# Reshaping a minibinder against a Selenomonas PF10903 family protein

Our target was a PF10903 family protein from Selenomonas, possibly a single domain of it: MNHIQKISFIIPNGWGQYLYHILSPIKDMVDGTWEVYGTAIIGDLQAWHNINGEMVDLFDFRYFSNQDFFSVLMSRRYYIVSGIFSLKSSLENKTDKLNGAYLEVIVTDSVYVDISSVDDKIISALYTNAVNQGFENIETEEIS

The minibinder started as: RRLSPEQREALIEFLDDPPGPKGNLRAQLEDARREGIPDEEVLEAHARATDEYFRAHGIDIRDL

Predicted complex (target, then binder):
């Protein structure tokens, strides 16, 4: 099956931890390295201390472990304008779909969220969470 | 830090998009995909434009 699953929805236009709220239901379902591209994030983004006790800017590093990525997202309040967040799974190394990503998150215009994955279980969990959070215009799509 | 009234207005105007100074990135991304331009190139240009908007008002978004 060459199917990519996609979910899209609208989050509130405000300060908070919305990227964490979007992704927290899959935090323990995935593992790998997050790659971060083209981010515009507003707020007091003084770095937190990583697992090694080092002070880092929020997205100065292009690559994050799964643990560090979620730690970043839950530790500060922010206003995310845009960004691409791609997970390369250690368990799915042989697929080239989504340019080798297991999961890709795209945020545009502060409120539009588009998430693609090769794993139906991931999209199902994100769907359930989006409904529970009351996000707007929740849509799913299969992309061949 | 403290923002001047003008800087505060520039921030508020940006946060109230669309179609404000933030632009319509979602539409731009869809147009760029039809032209074969990679998503990361589009978003990186947008991030620079965002930084330039705030910097034109004396605002560093990392200090907010």
């Amino acid at each position: 099956m060459n199917h990519i699953q996609k979910i899209s929805f609208i989050i509130p236009n405000g300060w908070g931890q919305y990227l964490y709220h979007i992704l927290s239901p899959i935090k323990d379902m995935v593992d790998g390295t997050w790659e971060v591209y083209g981010t515009a994030i507003i707020g007091d983004l003084q770095a937190w201390h990583n697992i090694n006790g080092e002070m880092v800017d929020l997205f100065d590093f292009r690559y994050f472990s799964n643990q560090d990525f979620f730690s970043v997202l839950m530790s500060r309040r922010y206003y995310i304008v845009s960004g691409i967040f791609s997970l390369k799974s250690s368990l799915e190394n042989k697929t080239d779909k989504l340019n080798g990503a297991y999961l890709e998150v795209i945020v545009t215009d502060s409120v539009y969220v588009d998430i693609s994955s090769v794993d139906d279980k991931i999209i199902s969990a994100l769907y359930t969470n989006a409904v529970n959070q009351g996000f707007e215009n929740i849509e799913t799509e299969e992309i061949s | 830090r403290r923002l001047s009234p003008e800087q505060r207005e520039a921030l508020i105007e940006f946060l109230d998009d669309p179609p404000g100074p933030k632009g319509n990135l979602r539409a731009q991304l869809e147009d760029a995909r039809r032209e074969g331009i990679p998503d990361e190139e589009v978003l990186e240009a947008h991030a620079r434009a965002t930084d330039e908007y705030f910097r034109a008002h004396g605002i560093d978004i990392r200090d907010l």

Every structure and outcome here was computed rather than measured, with each effect read from a comparison of predicted interfaces.

## Round 1: P18Q+G23A

We begin with two loop replacements: binder P18 had no steady partner, and G23 only grazed target D109. The result was predicted to be a far looser binder than the parent sequence, here the starting design. No reliable pose emerged, so contacts could not explain the loss.

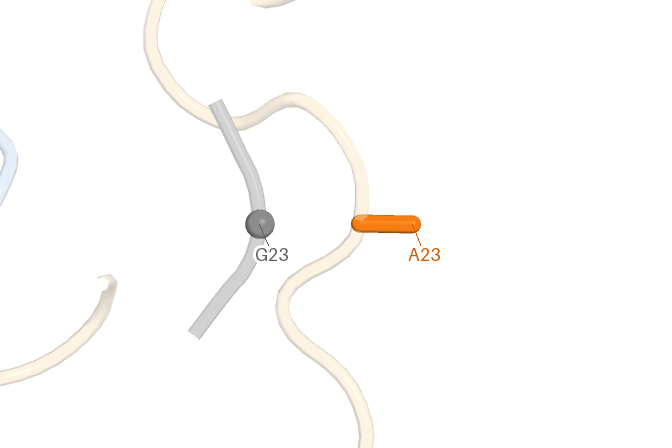
G23A, with the old side chain gray and the new orange; target residues, blue when drawn, are out of range. Dashes in these pictures mark polar contacts in a single prediction; some don't hold up in repeat predictions, and the text doesn't count them.

## Round 2: L25I+R62A+L64K

In helix 2, binder L25 rested on target T108 and made a backbone hydrogen bond to D109. In the binder's tail, R62 brushed target G43 and L64 lay against target I42. The change sharply decreased predicted affinity. With no dependable pose, we can only suspect that lysine's charge suited I42 poorly, or that isoleucine's branching disturbed helix 2.

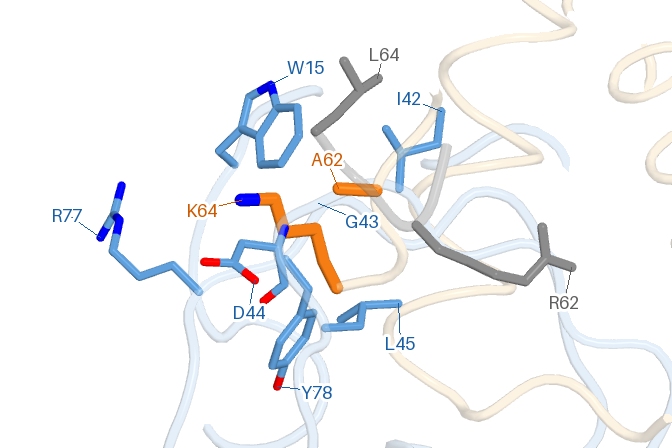
R62A+L64K, overlaid near target W15, I42, G43 and D44.

## Round 3: A10V+P18Q

Neither A10, in the binder's helix 1, nor P18 touched the target steadily. Judged against the parent sequence, this variant's modelled hold was far looser. It could not be placed confidently, leaving the cause unclear.

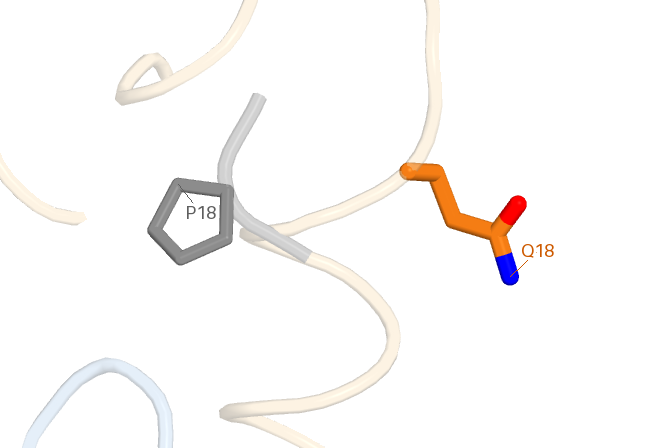
P18Q, with no target residue near enough to draw.

## Round 4: A10V+P18Q+Y53F

Now take the same pair and add a replacement at binder Y53, a helix 3 residue that also lacked a steady partner. Basically, the trio pushed predicted binding upward, and it became the parent sequence.

Q18 made a backbone hydrogen bond to target N13 and leaned on S110. Binder P19 settled against target D109, V111 and Y112, while binder K22 lost its hydrogen bonds to target Y79 and S110. Only Y53F separated this round from the previous one, yet F53, like V10, made no steady contact. Removing the hydroxyl may have helped indirectly, through the binder's own packing.

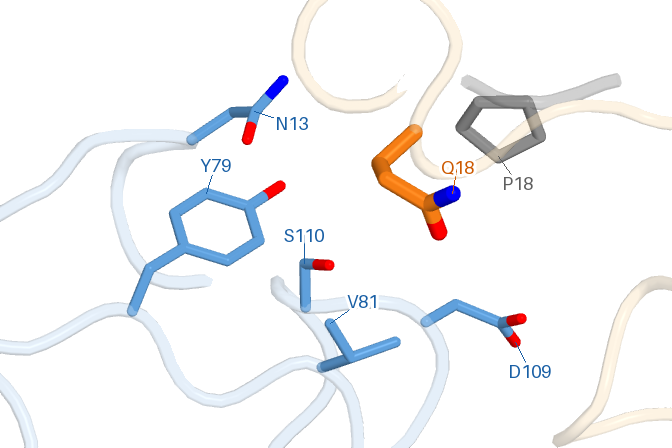
P18Q beside target N13, Y79, D109 and S110.

## Round 5: G23E+E44R+D63S

Binder E44, in helix 3, formed a salt bridge with target R62. In the binder's loops, G23 grazed target D109 and D63 had no steady partner. So here's the deal with this variant: it was predicted to bind about the same, and the parent sequence stayed.

E23 and S63 held nothing steadily, and R44 only skimmed the target. However, binder R48 paired with target D60, binder D51 met target F59, and binder R62 met target Q46, perhaps offsetting the lost bridge.

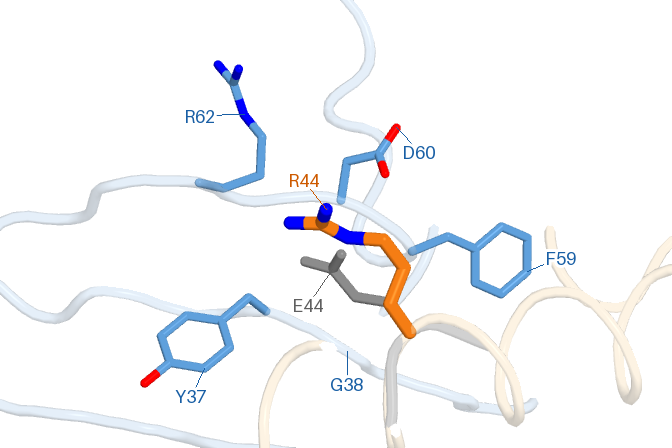
E44R near target G38, F59, D60 and R62.

## Round 6: Q18E+L43I

Binder Q18 engaged target N13 and S110, while L43, in helix 3, nestled against target G38, G83 and I84. With both replaced, the result was a looser binder in the prediction, and was set aside.

E18 had no steady contact, I43 no longer reached G83, and binder P19 left target D109 and Y112. Target D109 may have repelled the glutamate, and isoleucine may have fitted less well than leucine.

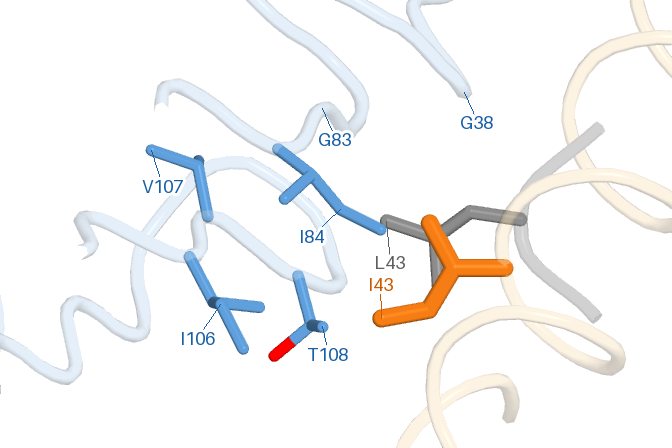
L43I among target G38, G83 and I84.

## Round 7: L11E+L25E+E44Q

Binder L11 lay against target I42, L25 held target T108 and D109, and E44 paired with target R62. These replacements greatly decreased the binder's computed affinity. It adopted a different pose, with none of the new residues in steady contact. Burying a charge is costly, so glutamates probably could not sit where the leucines had.

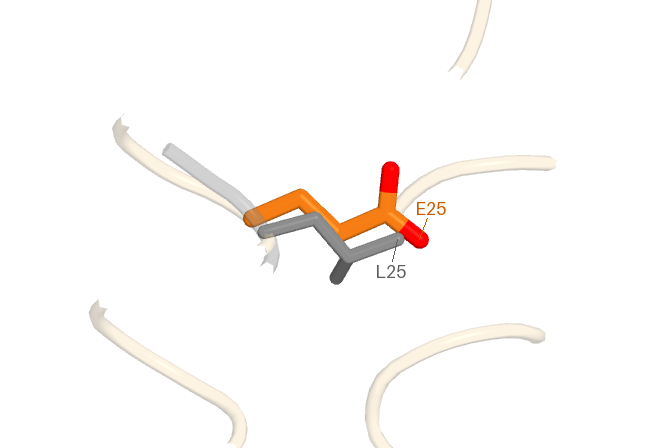
L25E, with no target residue within drawing distance.

## Round 8: L25F+R26L+D39I

Alongside L25, binder R26 made a backbone hydrogen bond to target D109, lay against Y112 and formed a salt bridge with D114. Binder D39 sat near a like charge, target E104. Compared with the parent sequence, the variant's predicted hold was much looser. No trustworthy pose appeared. Any relief from removing the D39 charge was presumably outweighed by losing the arginine or crowding position 25.

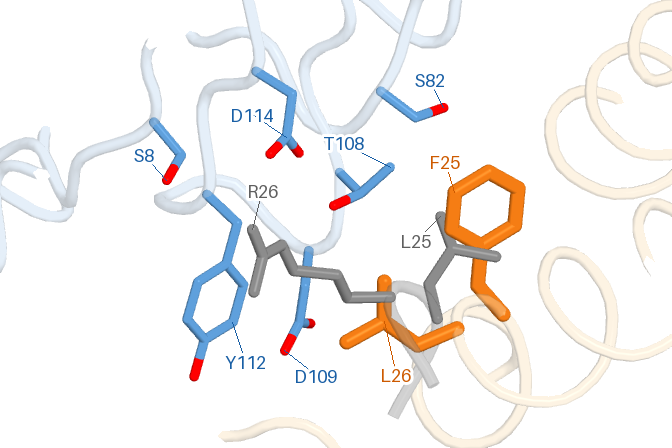
L25F+R26L with target T108, D109, Y112 and D114.

## Round 9: Q18E+E40D+L64F

Binder Q18 contacted target N13 and S110, E40 in helix 3 rested on target Y37, and L64 by now only brushed target I42, G43 and D44. Basically, this combination pushed modelled binding downward.

D40 kept Y37 and F64 settled on I42, but E18 again lost its partners, and binder P19 came off target D109, V111 and Y112. The echo of round 6 suggested Q18E was responsible, without isolating it.

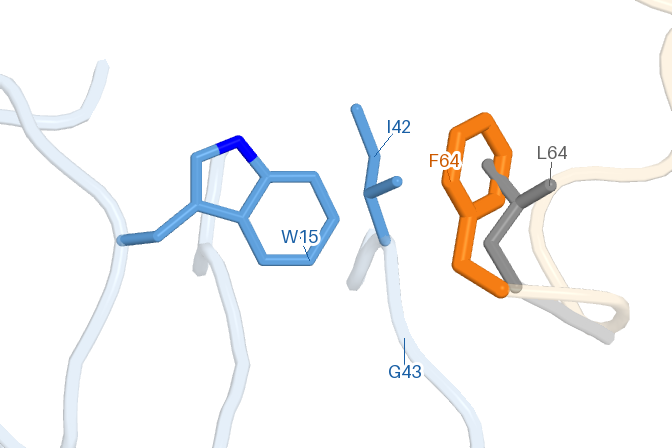
L64F beside target W15, I42 and G43.

## Round 10: F14L+L15Y+L25N

In helix 1, binder F14 touched target I42 and V81, while L15 met target Y79 and made a backbone hydrogen bond to N13. Binder L25 sat on target T108. Here's the deal with this one: it was predicted to bind far worse. There was no reliable pose to inspect, but reshaping these hydrophobic side chains together plausibly spoiled their fit against the target's strands.

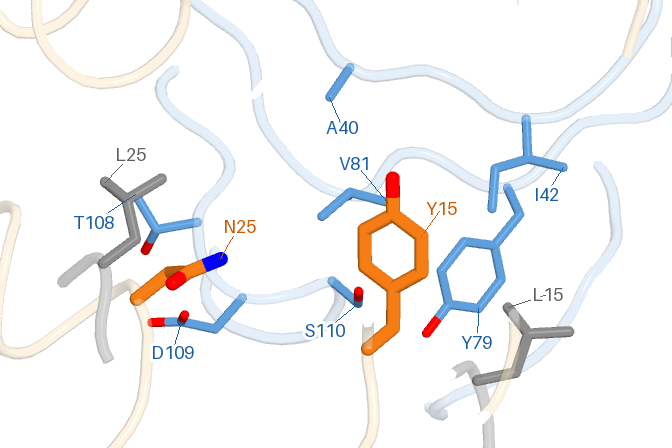
L15Y+L25N, overlaid near target Y79, V81, T108 and D109.

## Round 11: E40Y+L64V

The parent sequence was still that of round 4, with binder E40 on target Y37 and L64 skimming the region around target I42. The resulting design was predicted to be a tighter binder, and both replacements were carried forward.

Y40 stayed on Y37 and V64 tucked against I42, although binder P19 let go of target D109. An aromatic ring may have offered Y37 a broader surface, and compact valine may have seated the tail better. Neither was tested alone.

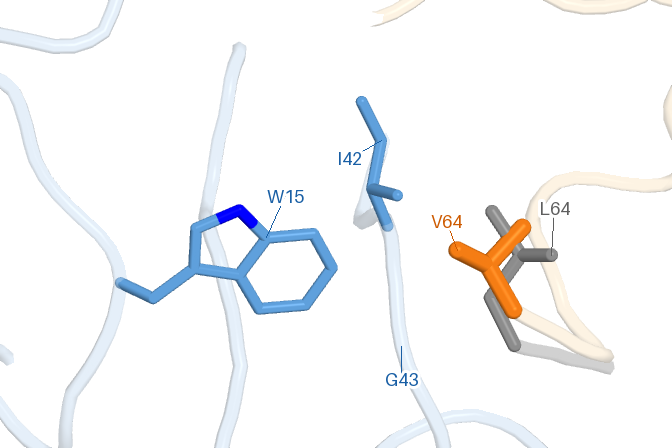
L64V beside target W15, I42 and G43.

## Round 12: Q18M+R33Q

Binder Q18 held target N13 and S110, whereas R33, in helix 2, scarcely reached target I106. The change decreased expected affinity relative to the new parent sequence.

M18 lay against target D109 and S110 but lacked the hydrogen bond to N13, and Q33 found no steady partner. Methionine has roughly glutamine's reach without its amide, so the polar group probably mattered.

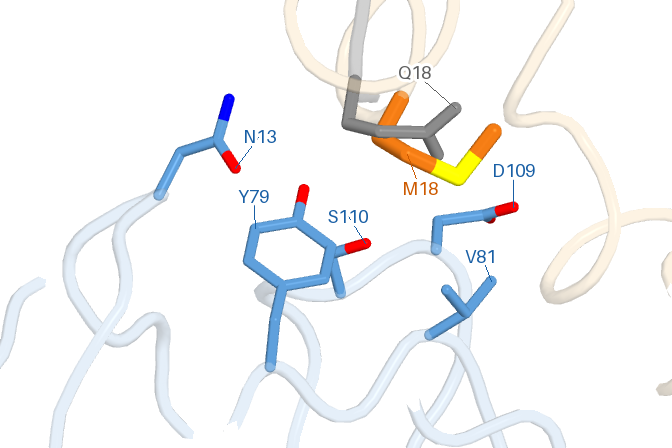
Q18M near target N13, D109 and S110.

## Round 13: R26L+L43E

Binder R26 engaged target D109, Y112 and D114, and L43 covered target G38, G83 and I84. Judged against the parent sequence, the variant's computed hold was far looser. The pose changed, and neither new residue made steady contact. Leucine could not supply the salt bridge, and glutamate was likely unwelcome on a patch of glycines and isoleucine.

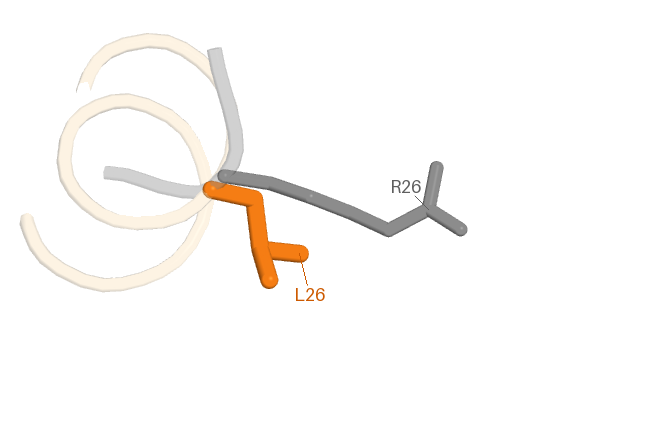
R26L, with no target residue close enough to show.

## Round 14: P19H+D39T+A47T

Binder P19 lay on target V111 and Y112. In helix 3, D39 neighboured target E104, and A47 lightly touched target G38, T39 and A40. In short, these replacements pushed predicted binding steeply downward.

H19 moved to target N13, the new T39 met target I84, and T47 hydrogen-bonded to the backbone of target G38 and T39. But binder L15 and Q18 lost their bonds to N13, so the new contacts seemingly displaced more useful ones.

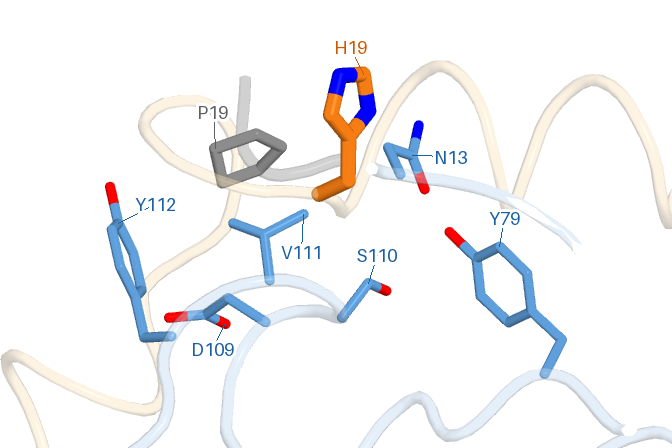
P19H among target N13, V111 and Y112.

## Round 15: Q18E+L29F+A47V

Binder Q18 was bonded to target N13, L29 in helix 2 grazed target I106 and T108, and A47 skimmed target G38 through A40. So here's the deal: this variant bound far worse in the prediction.

F29 pressed on target T108 and V47 on target G38 and T39, but E18 kept only glancing contacts. Binder P19 lost its packing, and H46 its hydrogen bond to target S82. The added bulk may have wedged the surfaces apart, compounding the loss of glutamine.

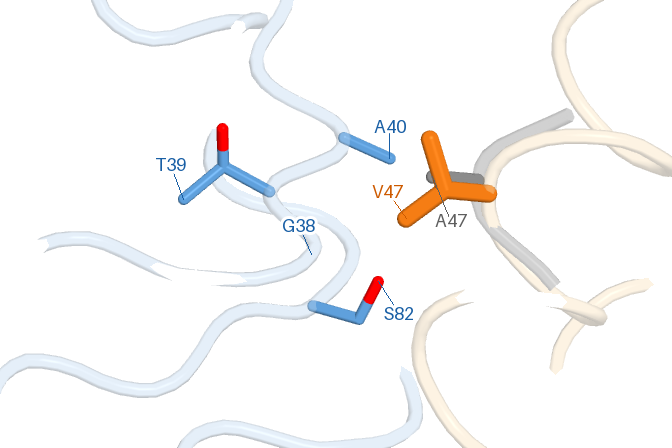
A47V near target G38, T39, A40 and S82.

## Round 16: L25Y+R26V

Binder L25 and R26 together spanned target T108, D109, Y112 and D114. With this pair of replacements, the design was modelled as a far looser binder than the parent sequence. No convincing pose emerged. Tyrosine may have been too large for the site, and valine offered D114 no opposite charge.

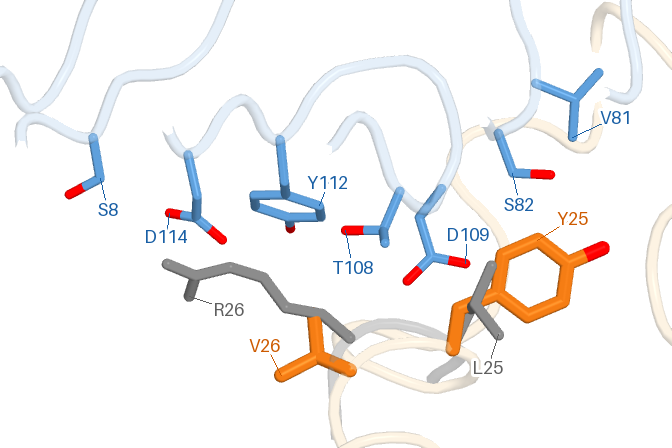
L25Y+R26V with target T108, D109, Y112 and D114.

## Round 17: F14I+Q18A+F54L

Binder F14 rested on target V81, Q18 on target N13 and S110, and F54, in helix 3, on target I42. The change decreased predicted affinity.

The pose shifted, leaving I14 and A18 without steady partners and L54 just brushing I42. Helix 1 found other contacts, including binder I12 on target Y79, but these apparently did not make up for the smaller side chains.

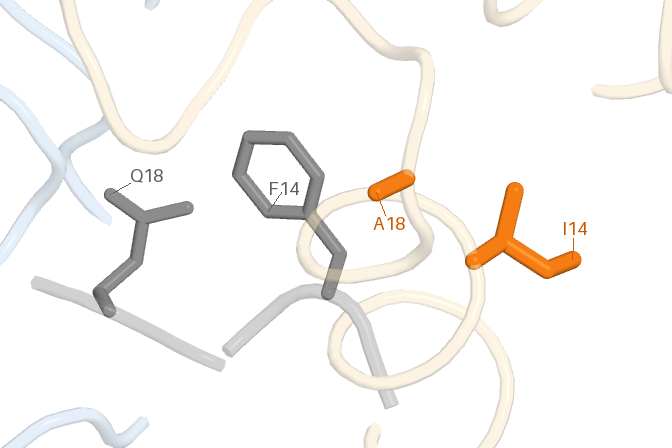
F14I+Q18A, with no target residue in drawing range.

## Round 18: R62E+D63I

In the binder's tail, R62 lay against target D57, and D63 had no steady partner. Next to the parent sequence, this variant's predicted hold was much looser.

E62 sat near target D60, I63 met target A40, and the pose shifted, breaking contacts with target V81 and N13. Reversing a charge beside an acidic stretch was a likely contributor, though the new isoleucine may also have pulled the tail aside.

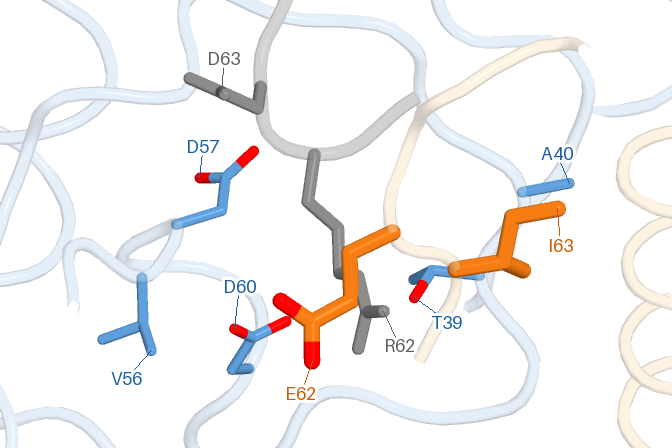
R62E+D63I, overlaid near target A40, D57 and D60.

## The design carrying A10V+P18Q+E40Y+Y53F+L64V

The best design came from round 11. It had a confidently modelled interface and was predicted to bind far better than the start.

Its sequence was: RRLSPEQREVLIEFLDDQPGPKGNLRAQLEDARREGIPDYEVLEAHARATDEFFRAHGIDIRDV

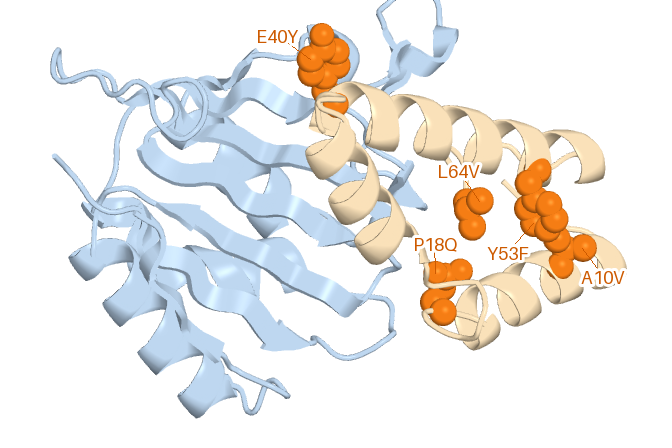
The whole final complex, with the target pale blue, the binder pale orange and the changed side chains as orange spheres.

So what did this target want? The predictions favored hydrophobic binder side chains along its strands: L11, F54, I61 and V64 around target I42, F14 on target V81, L15 on target Y79, and L43 against target G38, G83 and I84. Helix 3 added aromatic Y40 on target Y37, T50 on target A40 and a hydrogen bond from H46 to target S82, with F53 apparently helping indirectly.

Toward the target's loops, they favored glutamine at binder position 18 for target N13, proline at 19 for target V111 and Y112, and leucine at 25 with arginine at 26 for target T108, D109, Y112 and D114. Every variant that changed 25 or 26 was predicted to bind far worse.

They argued against acidic residues at binder positions 11, 18, 25, 43 and 62, extra bulk at 47, and smaller side chains at 14. Because the replacements came in groups, those warnings are inferences. Throughout, new contacts did not rescue predicted binding when the hydrogen bonds to target N13 were lost.